Scientist: What is the target?

Colleague: A phage tail protein from Pseudomonas, or possibly one domain of it. The site is a patch of strands and adjoining loops, rich in tyrosines.

Scientist: The target sequence is MAISINYAQSTSTGTITVGGTGAAPNTVLNLQQANTGYLYGQMTSSYDGSFAGTFAGIPSGTRQDLAIYDITISRYTPYYYVDVR

The starting antibody Fv is VH: DVQLQESGPSLVKPSQTLSLTCSVTGDPNIYARWSWIRKFPGNRLEYMGYVSYSGYTNYNPSLKSRISITRDTSKNQYYLDLNSVTTEDTATYYCANNFNVYWGQGTLVTVSA VL: DIVLTQSPATLSVTPGNSVSLSCRASQSVRNQLHWYQQKSHESPRLLIKYATILQSGIPSRFSGSGSGTDFTLSINSVETEDFGMYFCQQLFQLPQTFGGGTKLEIK

A model of the two together, with the target as the first chain:
Amino acid sequence: MAISINYAQSTSTGTITVGGTGAAPNTVLNLQQANTGYLYGQMTSSYDGSFAGTFAGIPSGTRQDLAIYDITISRYTPYYYVDVR
Amino acid sequence: DVQLQESGPSLVKPSQTLSLTCSVTGDPNIYARWSWIRKFPGNRLEYMGYVSYSGYTNYNPSLKSRISITRDTSKNQYYLDLNSVTTEDTATYYCANNFNVYWGQGTLVTVSA
Amino acid sequence: DIVLTQSPATLSVTPGNSVSLSCRASQSVRNQLHWYQQKSHESPRLLIKYATILQSGIPSRFSGSGSGTDFTLSINSVETEDFGMYFCQQLFQLPQTFGGGTKLEIK
């Protein structure tokens, strides 16, 4: 199963909640701006390769192209864009 | 296994445009950023810039408007154009996917009259 | 631009001994600091990513530590194949920058 973001949404000012599947089990994942590589934060995948997390400090009022990088398999998800509150 | 290979001329005259191609084979992750880095005589490394999957670019300000990095994702090729070269542009040029840790073998480009 | 200062410039060591290489950033780069080895006539090889994480396939005698502005690459029990150049790179702020390198040579 290829790594992918299944959802990302902004539920409050400067925050994003994101989830997906296809990561290596129990690995570190980077939430990044897809075009610049800026690291917004990190999370750890579950034993089944699923992941979810909520991140603050995202520029509010902007459109962000997001990607998640799995540091174990060295692969990015496809881009997923979100309008940040 | 991902492999990167630089190709292009090894000798360029001053004032000309240096043009290089990076060919990527194996199972590349196209959503990564793809970059050009050069190593000067004396072992100094300079990050030149990158192109993203969407075509977004970011260039080292030291190269100003002389640099252009482009890509053809259907061929998994990435291109460097460096305009108006001088002898100070003599270096070994690498393409890399630094975020995915892959580097090409490098190609020496000499700028001389 | 963020300046990375590596020290010492040259480090002479007898195989079997341990060494530490320093990289200091002019401002915080958080953990976004990579270490590379480059031997003569080869491309750089990634050793340590995100300051502390050993790259797959790299011997466990290599390790990284630090965060913010001060970073260390440690080599426990140096082997003859470890001689060469070592570079740090920050990926926190564009343009990305490299340190000037440390040459590890036989004593």
């Amino acid at each position: 199963m290829a790594i992918s973001i299944n959802y990302a949404q902004s539920t409050s000012t400067g925050t994003i909640t994101v989830g997906g599947t296809g990561a290596a089990p129990n690995t570190v994942l980077n939430l990044q701006q897809a075009n610049t590589g800026y690291l917004y934060g990190q999370m750890t995948s579950s034993y089944d390769g699923s992941f979810a997390g909520t991140f603050a400090g995202i520029p509010s009022g902007t459109r962000q192209d997001l990607a998640i990088y799995d540091i174990t398999i060295s692969r990015y998800t496809p881009y997923y864009y979100v309008d940040v509150r | 296994d991902v492999q990167l290979q630089e190709s292009g001329p090894s000798l360029v005259k001053p004032s000309q445009t240096l043009s290089l191609t990076c060919s990527v084979t194996g199972d590349p992750n196209i959503y990564a950023r793809w970059s050009w880095i050069r190593k000067f005589p004396g072992n100094r490394l300079e990050y030149m810039g990158y192109v993203s999957y969407s075509g977004y670019t970011n260039y080292n300000p030291s190269l100003k408007s002389r640099i252009s990095i482009t890509r053809d994702t259907s061929k998994n090729q990435y291109y460097l154009d460096l305009n108006s070269v001088t002898t100070e542009d003599t270096a070994t040029y690498y393409c890399a996917n630094n975020f995915n840790v892959y580097w090409g073998q490098g190609t020496l480009v000499t700028v001389s009259a | 631009d963020i300046v990375l200062t590596q020290s010492p410039a040259t480090l002479s060591v007898t195989p079997g001994n341990s060494v530490s290489l320093s990289c200091r950033a002019s401002q915080s780069v958080r953990n976004q600091l990579h270490w590379y080895q480059q031997k003569s006539h080869e491309s750089p090889r990634l050793l340590i990513k995100y300051a502390t994480i050993l790259q797959s396939g790299i011997p466990s005698r290599f390790s990284g530590s630090g965060s913010g502005t001060d970073f260390t690459l440690s080599i426990n029990s140096v082997e003859t194949e470890d001689f060469g150049m070592y570079f740090c790179q920050q990926l926190f702020q564009l343009p990305q920058t490299f340190g000037g390198g440390t040459k590890l040579e036989i004593k």

How do they meet?

Colleague: All structures and outcomes here are computed, not measured. Numbering runs sequentially along each chain, without an antibody scheme. The heavy chain covers target Ala34 to Thr36 and Arg75 to Tyr79, while the light chain reaches target Asn30, Leu39 and Ile71. Each trial is compared with the template, the best design so far.

Scientist: The first trial takes heavy alanine 32 to proline and tyrosine 56 to leucine. What happens?

Colleague: The pair is computed to be strongly unfavorable. Heavy Ala32, in CDR-H1, rests against target Tyr76, and Tyr56, in CDR-H2, against target Asn35 and Thr36. The variant has no reliable pose, so loop strain from proline or loss of the flat ring are only possibilities.

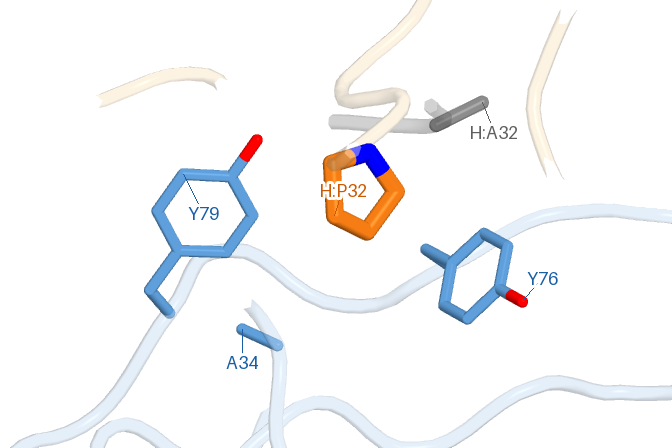
Heavy alanine 32 to proline near target Ala34, Tyr76 and Tyr79, with the old side chain gray, the new orange and the target blue. Dashes in these pictures mark polar contacts in a single prediction; the text counts only contacts that most of the models share.

Scientist: And heavy tyrosine 31 to aspartate with alanine 32 to lysine?

Colleague: That is computed to be highly unfavorable. Heavy Tyr31 lies along target Thr77, Pro78 and Tyr79. The variant's placement is uncertain, but two charges plausibly suit this ring-lined surface poorly.

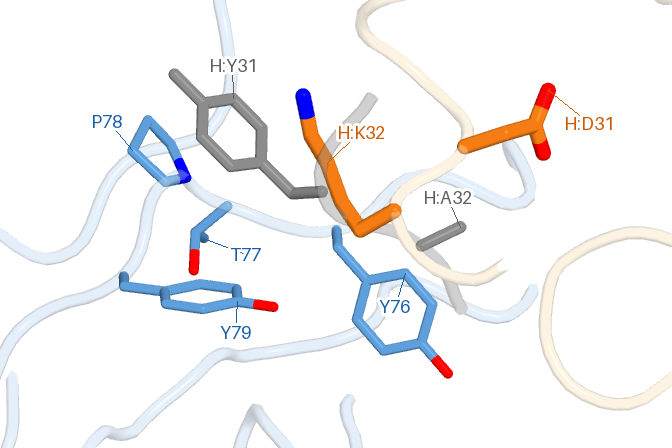
Heavy tyrosine 31 to aspartate and alanine 32 to lysine, laid onto the earlier pose, near target Tyr76 to Tyr79.

Scientist: What about heavy asparagine 29 to glutamate and arginine 33 to histidine, both in CDR-H1?

Colleague: They are computed to be very unfavorable. Glu29 gains a salt bridge to target Arg75 but loses asparagine's packing and backbone hydrogen bond at target Tyr76. His33 bonds to the backbone of target Ala34 and Asn35, yet lacks arginine's bond to Tyr76. Heavy Ala32 leaves Tyr76 too, so releasing that tyrosine may be the cost.

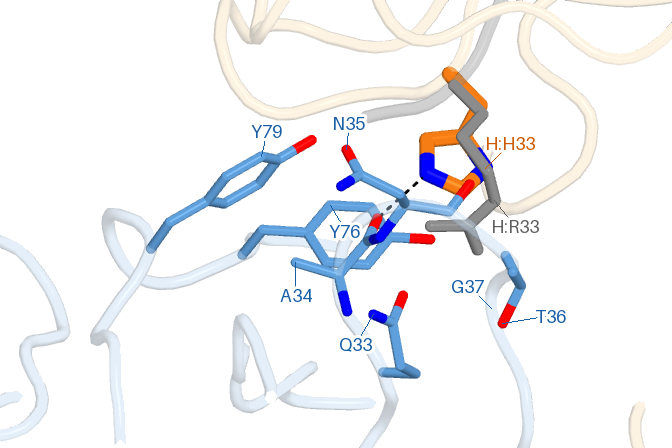
Heavy arginine 33 to histidine near target Ala34, Asn35, Thr36 and Tyr76.

Scientist: Suppose heavy alanine 32 goes to tyrosine, arginine 33 to asparagine, serine 52 to isoleucine and asparagine 100 to tyrosine?

Colleague: The set is computed to be strongly unfavorable, with no dependable pose. Isoleucine cannot make Ser52's hydrogen bond to target Asn35, asparagine lacks arginine's reach, and tyrosine may crowd position 32. Heavy Asn100 has no steady contact to lose.

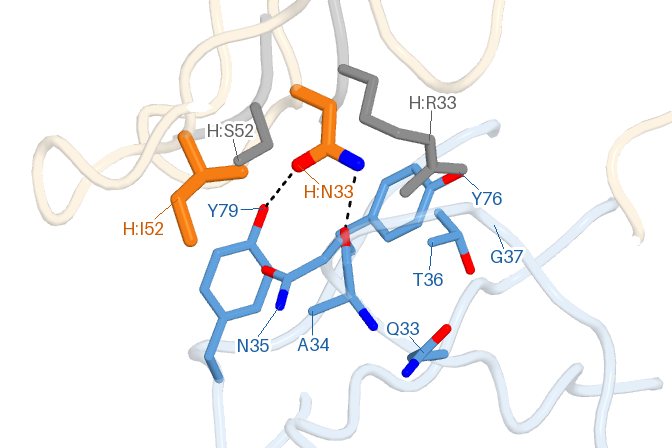
Heavy arginine 33 to asparagine and serine 52 to isoleucine near target Ala34, Asn35 and Tyr76.

Scientist: How about heavy asparagine 29 to aspartate with serine 52 to alanine?

Colleague: This is computed to be neutral. Aspartate, similar in size to asparagine, keeps the bond to target Tyr76's backbone and the packing on Arg75. Ala52 only grazes target Asn35, and a few neighboring contacts lapse without apparent cost. The starting design remains the template.

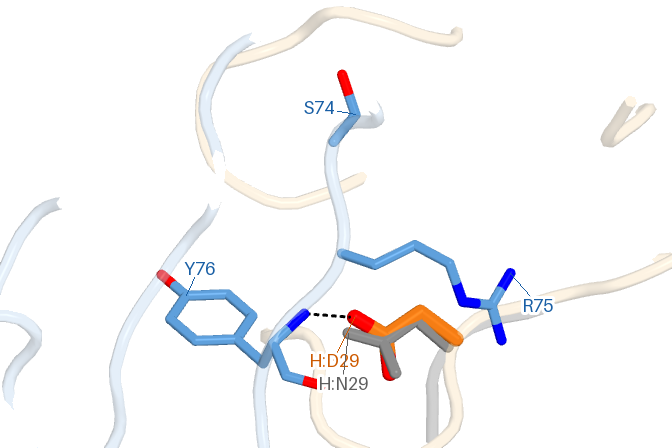
Heavy asparagine 29 to aspartate near target Ser74, Arg75 and Tyr76.

Scientist: Next, heavy aspartate 27 to glutamate, proline 28 to glutamine, tyrosine 31 to methionine and asparagine 100 to leucine?

Colleague: Together they are computed to be very unfavorable. In the template, Asp27 holds target Arg75 by a salt bridge and a backbone hydrogen bond, while Pro28 brushes it. A longer acid, a looser loop or the missing ring could each matter, but no trustworthy pose emerges.

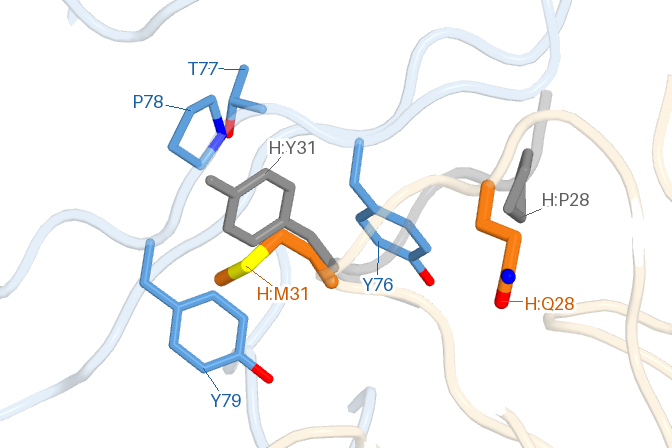
Heavy tyrosine 31 to methionine and proline 28 to glutamine near target Tyr76 to Tyr79.

Scientist: And heavy asparagine 29 to arginine, tyrosine 31 to aspartate, tyrosine 53 to leucine and asparagine 100 to leucine?

Colleague: Those are computed to be strongly unfavorable as well, and the pose is unresolved. Heavy Tyr31 and Tyr53 both lean on target Tyr79, so two rings go at once. Arg29 would also put a positive charge beside target Arg75.

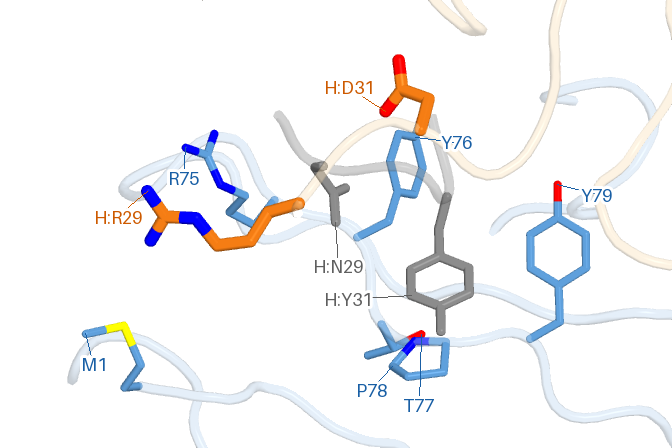
Heavy tyrosine 31 to aspartate and asparagine 29 to arginine near target Arg75 to Tyr79.

Scientist: What of light tyrosine 50 to isoleucine and isoleucine 53 to phenylalanine, in CDR-L2?

Colleague: The pair is computed to be clearly favorable and becomes the template. Ile50 gives up a hydrogen bond to target Asn30 but stays against Ile71. Phe53 spans target Val28 as well as Ile71, and wider hydrophobic cover may explain the gain. Light Lys49 adds a bond to target Ser74, while heavy Phe99 leaves target Tyr76 and lies against Tyr69.

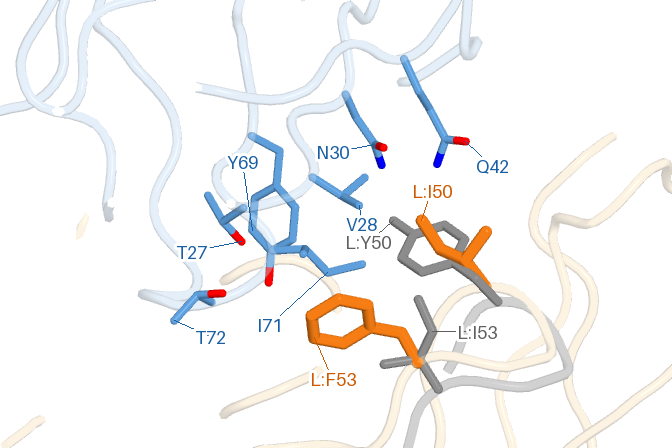
Light tyrosine 50 to isoleucine and isoleucine 53 to phenylalanine near target Val28, Asn30 and Ile71.

Scientist: Then heavy aspartate 27 to glutamate and serine 52 to glycine, with light asparagine 31 to tyrosine and phenylalanine 53 to tryptophan?

Colleague: That combination is computed to be highly unfavorable. It alters contacts with target Arg75, Asn35 and the Val28/Ile71 patch, and adds bulk where light Asn31 skims target Leu39 and Gln42. Without a credible pose, the cause stays open.

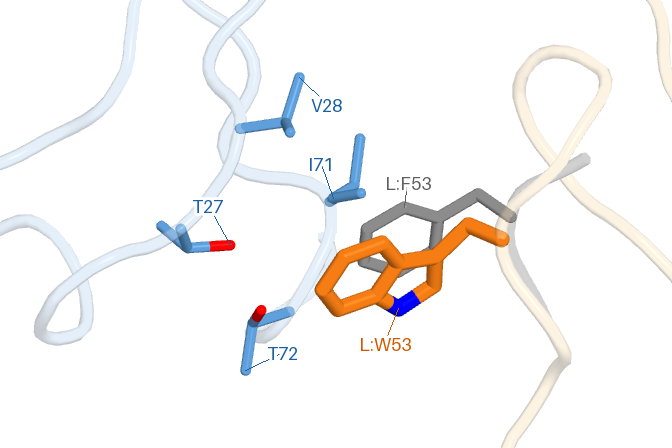
Light phenylalanine 53 to tryptophan near target Val28 and Ile71.

Scientist: What follows from heavy arginine 33 to threonine, tyrosine 53 to histidine, serine 54 to threonine and phenylalanine 99 to leucine?

Colleague: A result computed to be strongly unfavorable, with no settled pose. Threonine is probably too short to link target Ala34 and Tyr76 as Arg33 does. The other replacements alter the partners of target Tyr79, Asn35 and Tyr69, respectively.

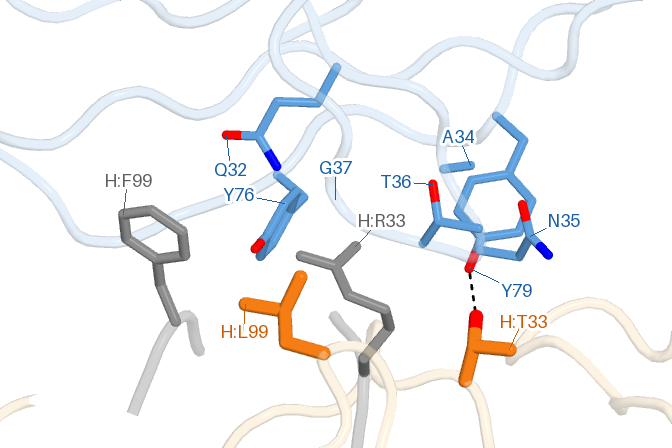
Heavy arginine 33 to threonine and phenylalanine 99 to leucine near target Ala34, Thr36 and Tyr76.

Scientist: And heavy asparagine 29 to aspartate with asparagine 98 to glycine?

Colleague: The effect is computed to be neutral, so the template stays. Asp29 preserves asparagine's contacts, and heavy Pro28 gains a backbone bond to target Arg75. That may offset CDR-H3 losing Asn98's bond to the backbone of target Ser74.

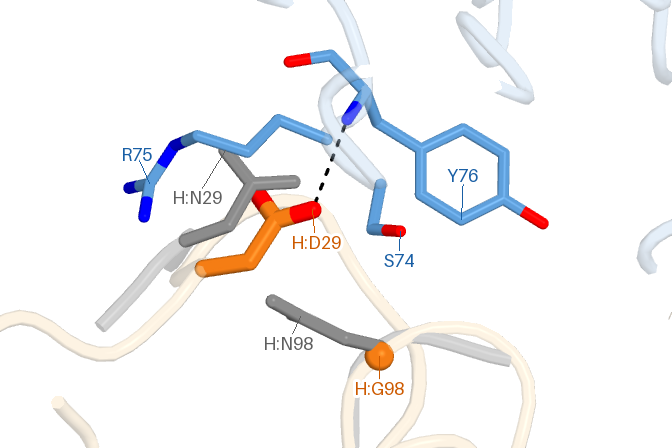
Heavy asparagine 29 to aspartate and asparagine 98 to glycine near target Ser74, Arg75 and Tyr76.

Scientist: What if heavy asparagine 29 to aspartate accompanies phenylalanine 99 to proline?

Colleague: That too is computed to be neutral and is not carried forward. Asp29 and Pro28 behave as before. Pro99 packs against target Tyr69 just as phenylalanine does, suggesting this contact needs no aromatic side chain.

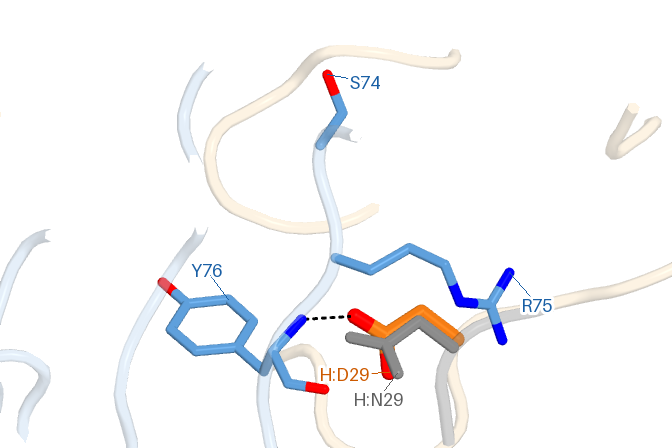
Heavy asparagine 29 to aspartate near target Ser74, Arg75 and Tyr76.

Scientist: How do heavy arginine 33 to histidine and light glutamine 32 to methionine fare?

Colleague: They are computed to be plainly unfavorable. Light Met32, in CDR-L1, keeps glutamine's contact with target Leu39. His33 bonds to the backbone of target Ala34 and Asn35 but loses Thr36 and Tyr76, which seems the likelier cause, although heavy Tyr31 gains a backbone bond to target Tyr79.

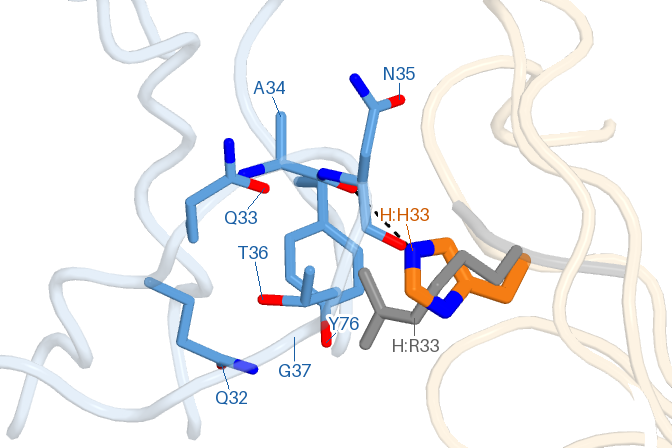
Heavy arginine 33 to histidine near target Ala34 to Thr36 and Tyr76.

Scientist: And heavy tyrosine 31 to phenylalanine and phenylalanine 99 to isoleucine, with light arginine 30 to asparagine and phenylalanine 92 to tyrosine?

Colleague: The set is computed to be very unfavorable. Both heavy replacements keep their packing partners. Light Asn30 loses arginine's hydrogen bond to target Leu39's backbone, and light Tyr92 loses a faint touch on target Tyr38. I suspect the missing bond, though nothing isolates it.

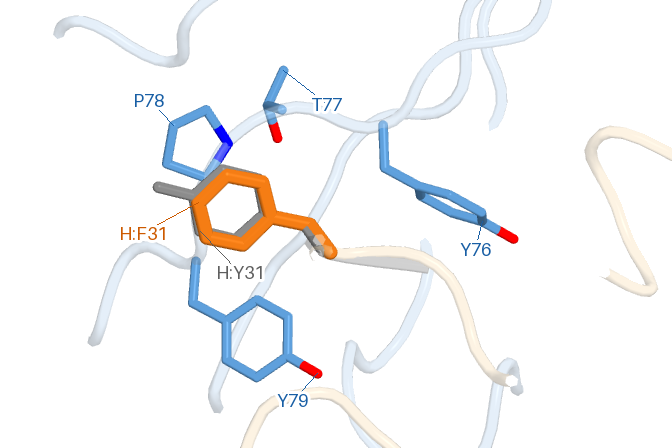
Heavy tyrosine 31 to phenylalanine near target Thr77, Pro78 and Tyr79.

Scientist: What about heavy asparagine 29 to aspartate and phenylalanine 99 to proline, with light isoleucine 50 to tyrosine and leucine 94 to asparagine?

Colleague: These are computed to be clearly favorable and make the new template. The heavy pair keeps its earlier contacts and is neutral alone, so the light replacements appear to tip the balance. The restored Tyr50 covers target Tyr69 as well as Ile71, a plausible benefit of its broad ring. Position 94, in CDR-L3, has no steady contact before or after, so contacts cannot explain any contribution from it.

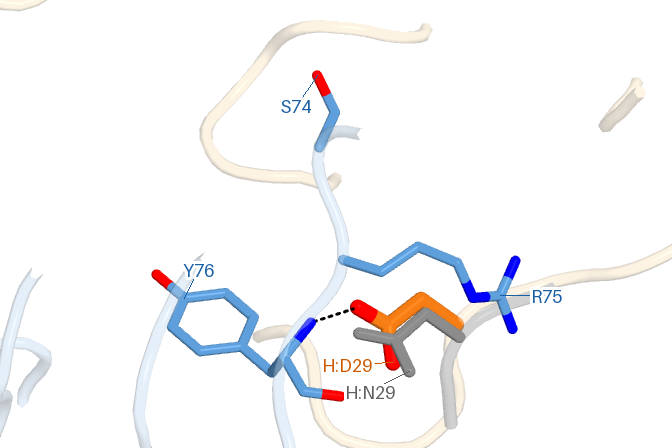
Heavy asparagine 29 to aspartate near target Ser74, Arg75 and Tyr76.

Scientist: Which design is best overall?

Colleague: That one, computed to be far more favorable than the start, with a confidently predicted interface. It differs by heavy Asp29 and Pro99 and light Phe53 and Asn94.

Its sequence is VH: DVQLQESGPSLVKPSQTLSLTCSVTGDPDIYARWSWIRKFPGNRLEYMGYVSYSGYTNYNPSLKSRISITRDTSKNQYYLDLNSVTTEDTATYYCANNPNVYWGQGTLVTVSA VL: DIVLTQSPATLSVTPGNSVSLSCRASQSVRNQLHWYQQKSHESPRLLIKYATFLQSGIPSRFSGSGSGTDFTLSINSVETEDFGMYFCQQLFQNPQTFGGGTKLEIK

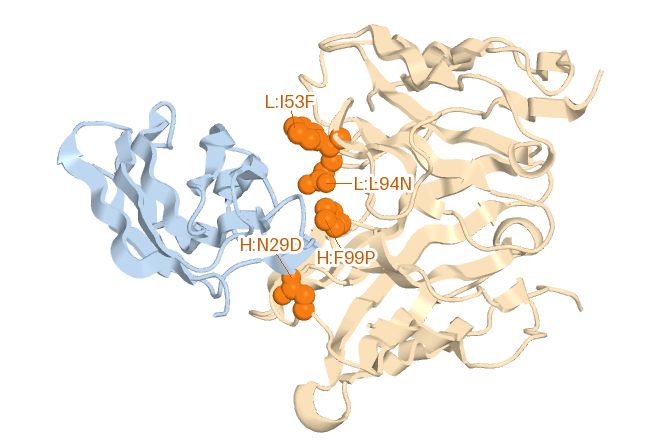
The whole final complex, target pale blue and binder pale orange, with side chains that differ from the start as orange spheres.

Scientist: So what does this target want from a binder?

Colleague: The predictions favor aromatic rings at light 50 and 53 over target Val28, Tyr69 and Ile71, and at heavy 31 and 53 around target Tyr79. They favor heavy Asp27 against target Arg75, asparagine or aspartate at heavy 29, and a small residue at heavy 32 beside target Tyr76. Long arginines at heavy 33 and light 30 reach the target backbone, while heavy CDR-H2's serines and tyrosines surround target Asn35. Heavy 99 accepts proline.

They disfavor shortening those arginines, enlarging heavy 29 or 32, and removing the heavy-chain tyrosines. Every trial combines replacements, however, so each preference is an inference.